# Reshaping a minibinder against molybdopterin synthase

Our target was the molybdopterin synthase catalytic subunit from a Gammaproteobacteria bacterium: MHIKICPEAFNPWSEVADYPTHSKMKPGSYGACSVFVGFMRDFNLGDKVRCMELEHYHGMTEKLLTEHAEKVNQQYDLAELLIMHRVGMIYPQDPIVLVAAWSAHRAEAFDGCRDMMEYLKAKATFWKRESLEDSEDQRWVDNRKAMS

Our starting point was this 94-residue minibinder: SEFTEAFLAVMSSLQGARVGNEYNRKEIISELKKRIKEIEEKIKENPEIEGLKELLEITKRYLKEFEKNAGEELIPEKEIKAFRDELVKLLLSQ

Folding the sequences together gives this model.
Amino acid sequence: MHIKICPEAFNPWSEVADYPTHSKMKPGSYGACSVFVGFMRDFNLGDKVRCMELEHYHGMTEKLLTEHAEKVNQQYDLAELLIMHRVGMIYPQDPIVLVAAWSAHRAEAFDGCRDMMEYLKAKATFWKRESLEDSEDQRWVDNRKAMS
Amino acid sequence: SEFTEAFLAVMSSLQGARVGNEYNRKEIISELKKRIKEIEEKIKENPEIEGLKELLEITKRYLKEFEKNAGEELIPEKEIKAFRDELVKLLLSQ
């Protein structure tokens, strides 16, 4: 299992493709991988969004994500679980989150990936602020509501 | 865990009371009183979890600080940051 908080842009497709090569997963030990990638949109709550800033507390987010990811890994008998989450200044079309779950069969991969994403949505540990394109105003956004 | 659940509830209350770069004092006071009651119930059910008792003590202390300035409608970010920093330090010690 691997969890990474990313202060810079990452390529989710290369991360998913490369992860099995560097993991302890045995070739042929998995039959499914479920991948979710979340992206920043340029529009939210009826407004054009220029960028957003995503803050986190060092150590806190990793501890909370690790705690839940361990439960998901055990509950769904996953072979591997990869989680990457962007922080800092984020622009439209930037990847924000990657969740990849590998398992023997497709049901566990789907369920584990979804469970992990529902936790991230419901228990967001990031402080989000949007900068609007047609205004100098900034607003704080509740991630639980904005991501639903 | 019971500790993590209570911790996240307190953090959510702080974020929900934000007004620009400041925080609504009446809303913070109301939310923290609610969370204190919830933490007290969790301690009754889980008396061996020392982290819950520390969470309760920190939350009560900051509630009293925020109540001292009841004439001010907003709480500055600096004061909420101090509270958050202490909460995060507790979490990381668990």

Let's begin with the site. The target offered nonpolar surface at Tyr57, Met60, Leu64, Trp127 and Trp140, among charged residues including Glu55, Lys63, Glu67, Lys123, Arg129 and Arg144. The binder met it with helices 1 and 4 and the loop following helix 1.

Every structure and every effect on binding here was computed, not measured. A script chose the swaps, making each candidate from the best design so far, the current lead.

## p.Arg84Met/p.Leu91Tyr

On binder helix 4, Arg84 hydrogen-bonded to target Tyr57 and lay against Tyr57 and Trp127, while Leu91 rested on target Met60, Lys63 and Leu64. With both swaps in place, the binder was predicted to bind better, and this became the current lead.

Met84 still packed against target Tyr57. Tyr91 kept leucine's neighbors and added hydrogen bonds to target Glu67 and, through its backbone, Lys63, although binder Thr4 lost its bond to Glu67. Tyrosine may have helped by combining packing with polarity, but neither swap was tested alone.

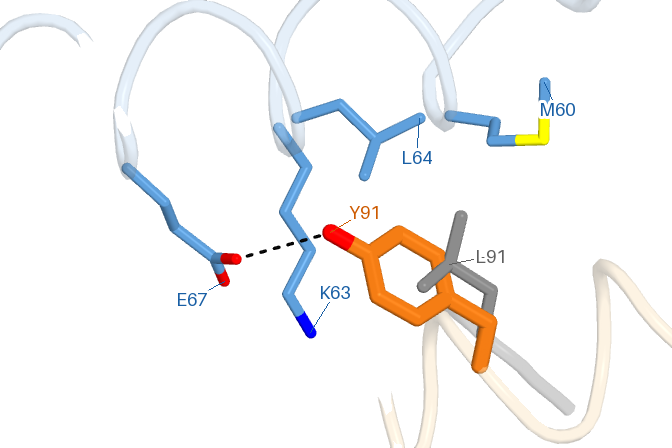
The p.Leu91Tyr swap, old side chain in gray and new in orange, with target Met60, Lys63, Leu64 and Glu67 in blue. These views use one predicted model apiece and draw its polar contacts as dashes; the text goes by what most predictions agree on, which may be fewer bonds.

## p.Asn21Ile/p.Met84Lys

In the binder's loop, Asn21 hydrogen-bonded to target Trp140; on helix 4, Met84 leaned on target Tyr57. This candidate's predicted binding was far weaker than the current lead's.

No reliable pose emerged, so we had no new contacts to inspect. Isoleucine's side chain cannot hydrogen-bond, and lysine brings charge to an aromatic patch; either might have hurt.

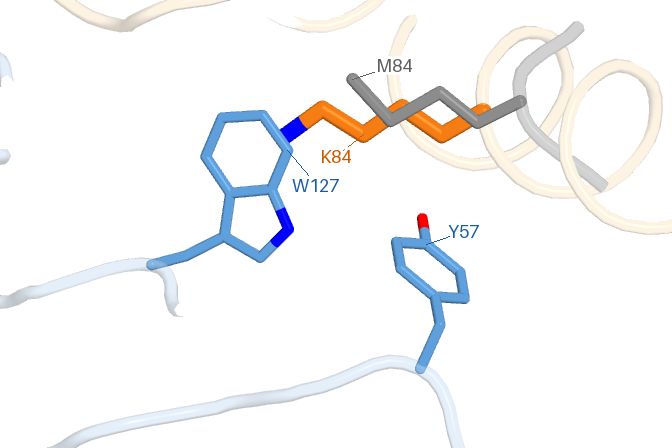
The p.Met84Lys swap, with target Tyr57 and Trp127.

## p.Lys81Glu/p.Met84Asn

On helix 4, binder Lys81 grazed target Tyr57, and Met84 packed against it. Placed in the current lead, the swaps seemed unfavorable to modelled binding.

Glu81 found no lasting partner. Asn84 both packed against and hydrogen-bonded to target Tyr57, but binder Asp85 lost its bond to that tyrosine. Exchanging one hydrogen bond for another perhaps could not repay the loss of methionine's nonpolar surface.

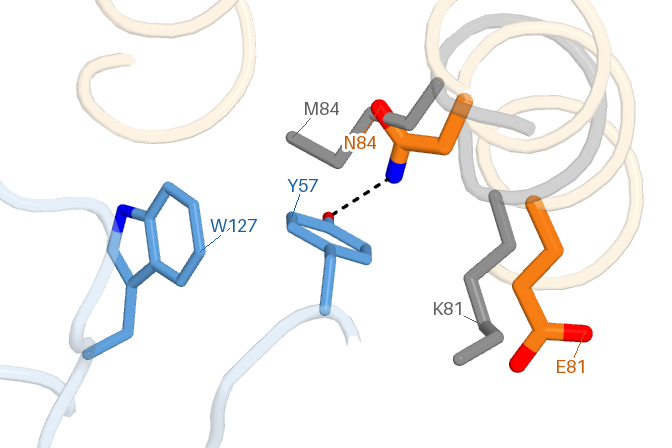
The p.Lys81Glu/p.Met84Asn swaps, with target Tyr57 and Trp127.

## p.Asp85Met/p.Gln94Asn

Binder Asp85, on helix 4, hydrogen-bonded to target Tyr57 through both side chain and backbone, while the terminal Gln94 brushed target Lys63. Set against the current lead, the candidate had inferior computed binding.

Asn94 kept that light touch, but Met85 replaced the hydrogen bonds with packing. The tyrosine's hydroxyl probably preferred a polar partner here.

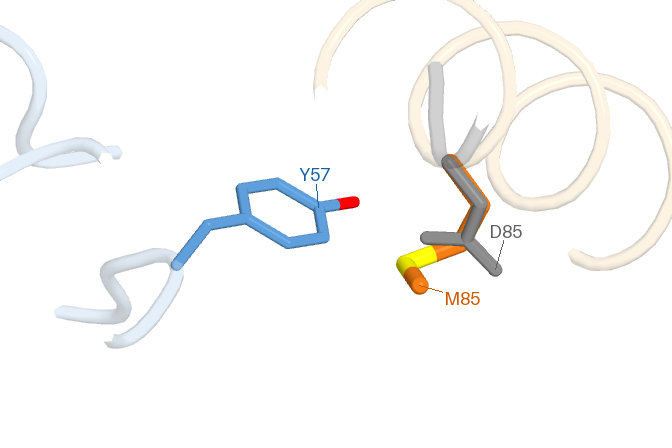
The p.Asp85Met swap, with target Tyr57.

## p.Gly20Trp/p.Lys81Asp

The backbone of Gly20, in the binder's loop, hydrogen-bonded to target Trp140, and binder Lys81 just reached target Tyr57. We evaluated the pair, and the prediction was unfavorable.

Neither new residue held a steady contact. Binder Arg18 gained packing against target Trp127, but binder Asp85 lost its bond to Tyr57. The loop may have depended on glycine's backbone freedom.

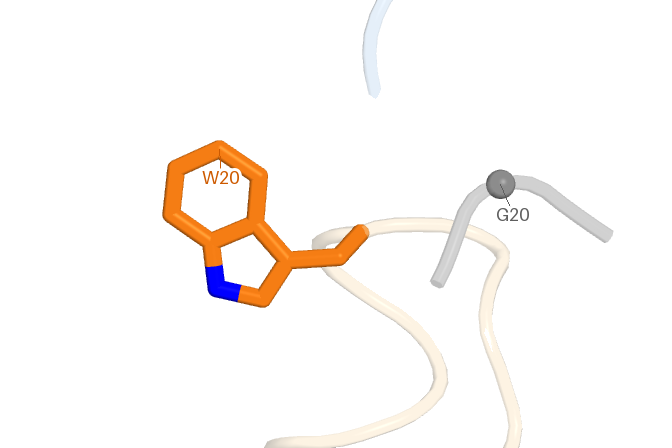
The p.Gly20Trp swap, with the old binder laid onto the new pose and no target residue close enough to draw.

## p.Leu92Ala/p.Gln94Leu

Near the end of binder helix 4, Leu92 skimmed target Gly59, Met60 and Lys63, and binder Gln94 lightly met that same lysine. With these swaps, the binder was expected to bind far worse.

It could not be placed with confidence. Such faint original contacts did not explain so large a drop.

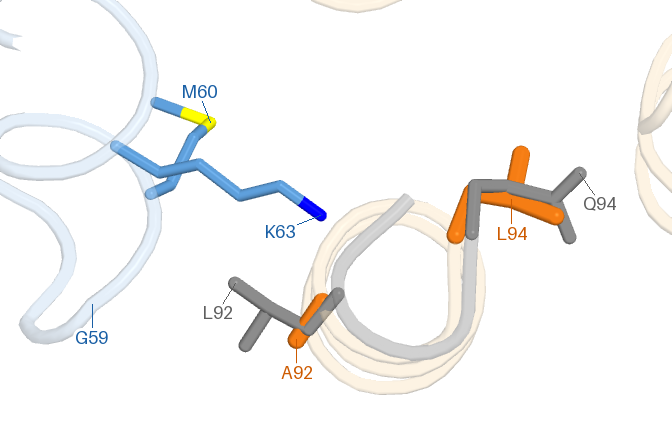
The p.Leu92Ala/p.Gln94Leu swaps, with target Gly59, Met60 and Lys63.

## p.Asn21Lys/p.Val88Pro

Binder Asn21 hydrogen-bonded to target Trp140, while Val88, on helix 4, sat against target Tyr57 and Met60. Modelled binding for this candidate was weaker than for the current lead.

Lys21 only grazed target Arg129 and Trp140. Pro88 kept valine's partners, yet binder Met11 lost its packing against target Met60 and Trp127, and binder Asp85 its bond to Tyr57. Proline interrupts a helix's backbone hydrogen bonding, so it may have disturbed the wider fit.

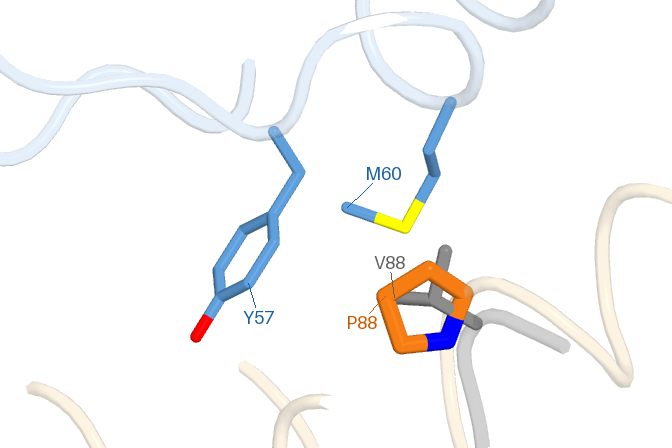
The p.Val88Pro swap, with target Tyr57 and Met60.

## p.Leu8Lys/p.Leu92Phe

On binder helix 1, Leu8 nestled against target Leu64 and Lys123; on helix 4, Leu92 brushed target Gly59, Met60 and Lys63. Together, the swaps appeared strongly unfavorable to predicted binding.

The bound arrangement was too uncertain to read. One plausible problem was lysine's positive charge, placed beside a nonpolar leucine and another lysine.

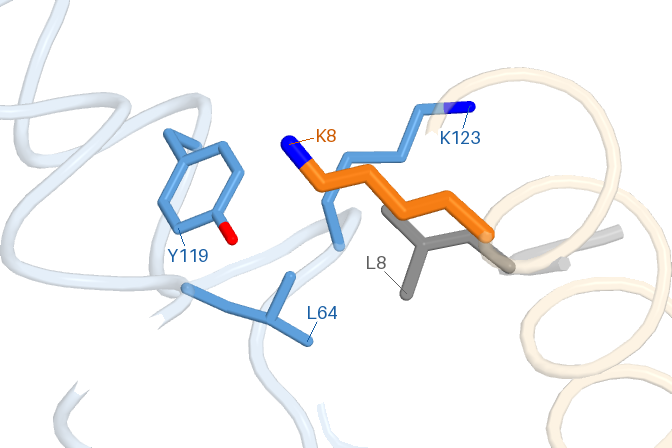
The p.Leu8Lys swap, with target Leu64, Tyr119 and Lys123.

## p.Arg18Gln/p.Lys81Arg

Arg18, in the binder's loop, lay against target Trp140, and binder Lys81 made glancing contact with target Tyr57. Against the current lead, this candidate's computed binding was superior, and both swaps were carried forward.

Gln18 preserved the packing. Arg81 formed a salt bridge with target Glu55, and binder Glu77 gained one with target Arg129. Pairing with Glu55 may have helped, which would also fit the poorer results of candidates with an acid at binder position 81, though each carried another swap.

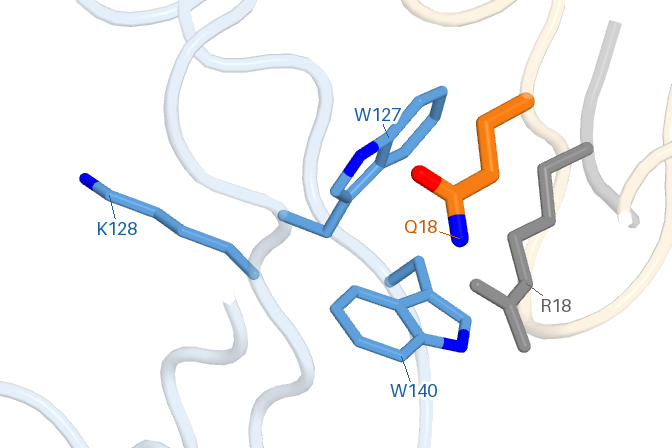
The p.Arg18Gln swap, with target Trp127, Lys128 and Trp140.

## p.Leu92Val/p.Ser93Ala

Binder Leu92 now packed against target Gly59, while its helix neighbor Ser93 had no steady contact. The computed verdict on these swaps was unfavorable.

Val92 settled against target Met60 instead, and Ala93 stayed unengaged. Valine's shorter reach or lower helix preference might have been responsible.

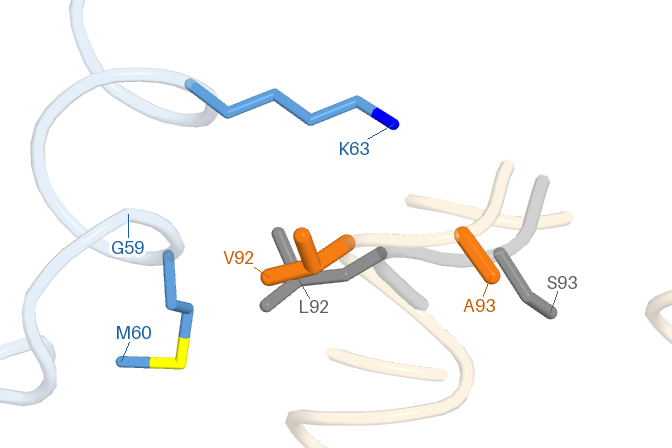
The p.Leu92Val/p.Ser93Ala swaps, with target Gly59, Met60 and Lys63.

## p.Gly20Phe/p.Asn21Asp

Back in the binder's loop, Gly20 shared a backbone-to-backbone hydrogen bond with target Trp140, which Asn21 also hydrogen-bonded to and packed against. With both replaced, the binder was predicted to bind worse.

Phe20 rested on target Arg139, without the backbone bond. Asp21 kept its hydrogen bond but not its packing. Again, a bulky replacement for glycine accompanied a looser fit around Trp140, a likely source of the loss.

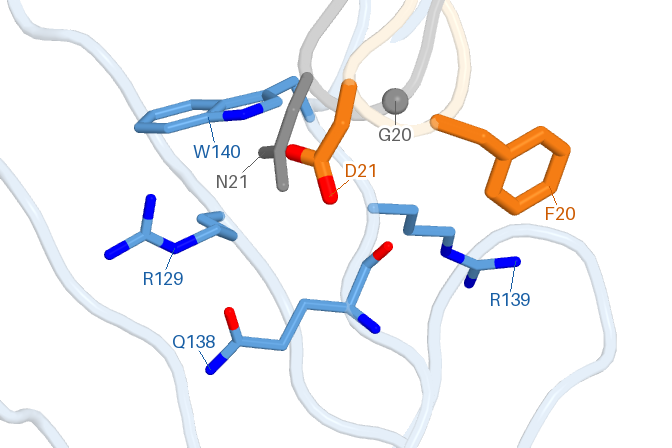
The p.Gly20Phe/p.Asn21Asp swaps, with target Arg129, Gln138, Arg139 and Trp140.

## p.Leu8Val/p.Glu77Asp

Binder Leu8 packed against target Leu64 and Lys123, and Glu77, on helix 4, formed a salt bridge with target Arg129. Predicted binding was stronger than the current lead's, so this candidate took its place.

Val8 kept leucine's partners, whereas Asp77 lost steady contact with the target. The smaller valine may have fitted more comfortably, but the contacts did not explain the gain.

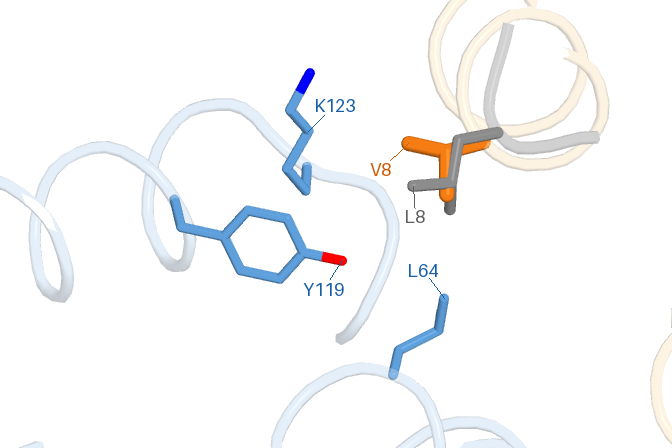
The p.Leu8Val swap, with target Leu64, Tyr119 and Lys123.

## p.Phe7Trp/p.Asp85Ile

On helix 1, binder Phe7 lay against target Met60; on helix 4, Asp85 hydrogen-bonded to target Tyr57. In the current lead, these swaps seemed unfavorable to computed binding.

Trp7 reached target Leu64 as well, and binder Ser12 bonded to the backbone of target Ala122. But Ile85 lost contact, binder Met84 stopped packing against Tyr57, and binder Leu92 shifted from target Gly59 to Tyr57. As with methionine at 85, losing the polar partner for Tyr57 probably mattered.

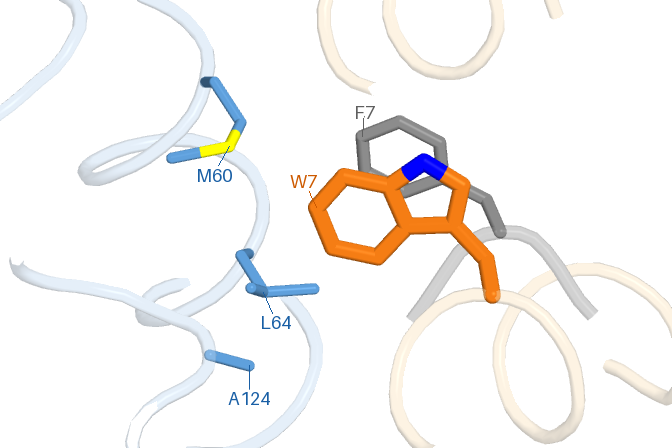
The p.Phe7Trp swap, with target Met60, Leu64 and Ala124.

## p.Ser12Val/p.Gly16Glu

Further along binder helix 1, Ser12 grazed target Ala122, Lys123 and Ala124, and Gly16 had no regular partner. Compared with the current lead, the candidate showed superior modelled binding, and both swaps were kept.

Val12 still touched the target only lightly. Glu16 packed against target Arg144 and formed a salt bridge with it, despite the like charge of target Asp142 nearby. That pairing may have helped, as may replacing a flexible glycine within a helix, though valine's share remained unknown.

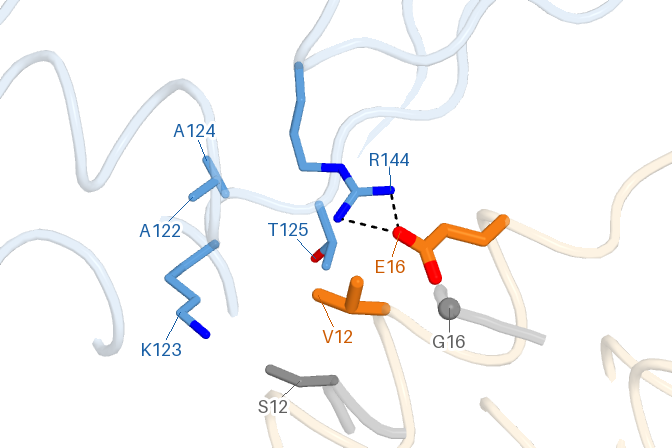
The p.Ser12Val/p.Gly16Glu swaps, with target Ala122, Lys123, Ala124, Thr125 and Arg144.

## p.Val8Glu/p.Leu92Phe

Binder Val8 sat against target Leu64 and Lys123, and binder Leu92 skimmed target Gly59, Met60 and Lys63. When we evaluated this pair, the predicted effect was unfavorable.

Glu8 packed against target Leu64 and Tyr119 and hydrogen-bonded to the latter, while Phe92 rested on target Gly59 and Met60. Binder Val12, Gln15 and Asn21 gained contacts too. However, binder Tyr91 lost its hydrogen bonds with target Lys63 and Leu64, and binder Met11 left target Tyr57. Charge of either sign may have suited position 8 poorly, but both such candidates also carried Phe92, so we could not separate the causes.

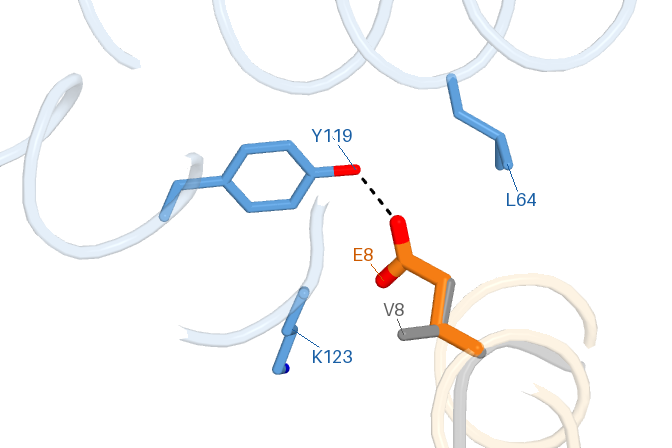
The p.Val8Glu swap, with target Leu64, Tyr119 and Lys123.

## The resulting design

The overall best was the candidate that added p.Ser12Val/p.Gly16Glu: SEFTEAFVAVMVSLQEAQVGNEYNRKEIISELKKRIKEIEEKIKENPEIEGLKELLEITKRYLKEFEKNAGEELIPDKEIRAFMDELVKLYLSQ

It carried p.Leu8Val/p.Ser12Val/p.Gly16Glu/p.Arg18Gln/p.Glu77Asp/p.Lys81Arg/p.Arg84Met/p.Leu91Tyr. Its predicted binding was far better than the starting design's, and its interface was modelled with confidence.

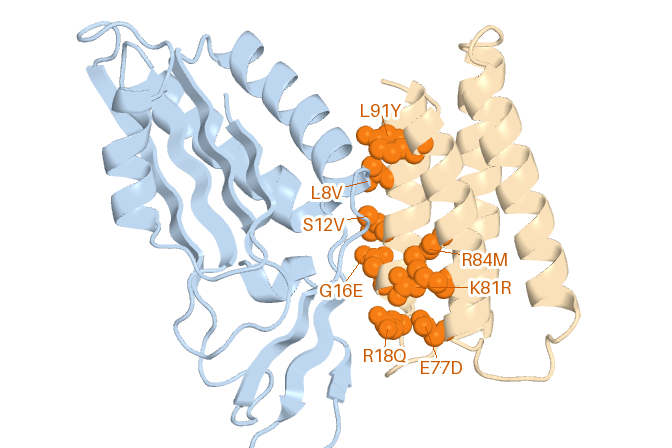
The whole final complex, target in pale blue and binder in pale orange, with side chains that differ from the start as orange spheres.

## What this target wanted

So what should we take away, remembering that swaps always came in pairs? At the center, the predictions favored nonpolar and aromatic side chains: binder Phe7, Val8, Met11, Met84, Val88 and Tyr91, covering target Tyr57, Met60, Leu64 and Trp127.

Around them, they favored matched polar partners: binder Asp85 for target Tyr57, Arg81 for target Glu55, and Glu16 for target Arg144. Binder Thr4 and Gln15, never varied, hydrogen-bonded to target Glu67 and the Phe126 backbone, respectively. Near target Trp140, the preferred binder loop had Gln18, Gly20 and Asn21.

On the binder, the predictions argued against charge at 8, bulky rings at 20, acids at 81, lysine or asparagine at 84, nonpolar side chains at 85 and proline at 88. They also favored keeping Leu92, since every candidate that replaced it fared worse.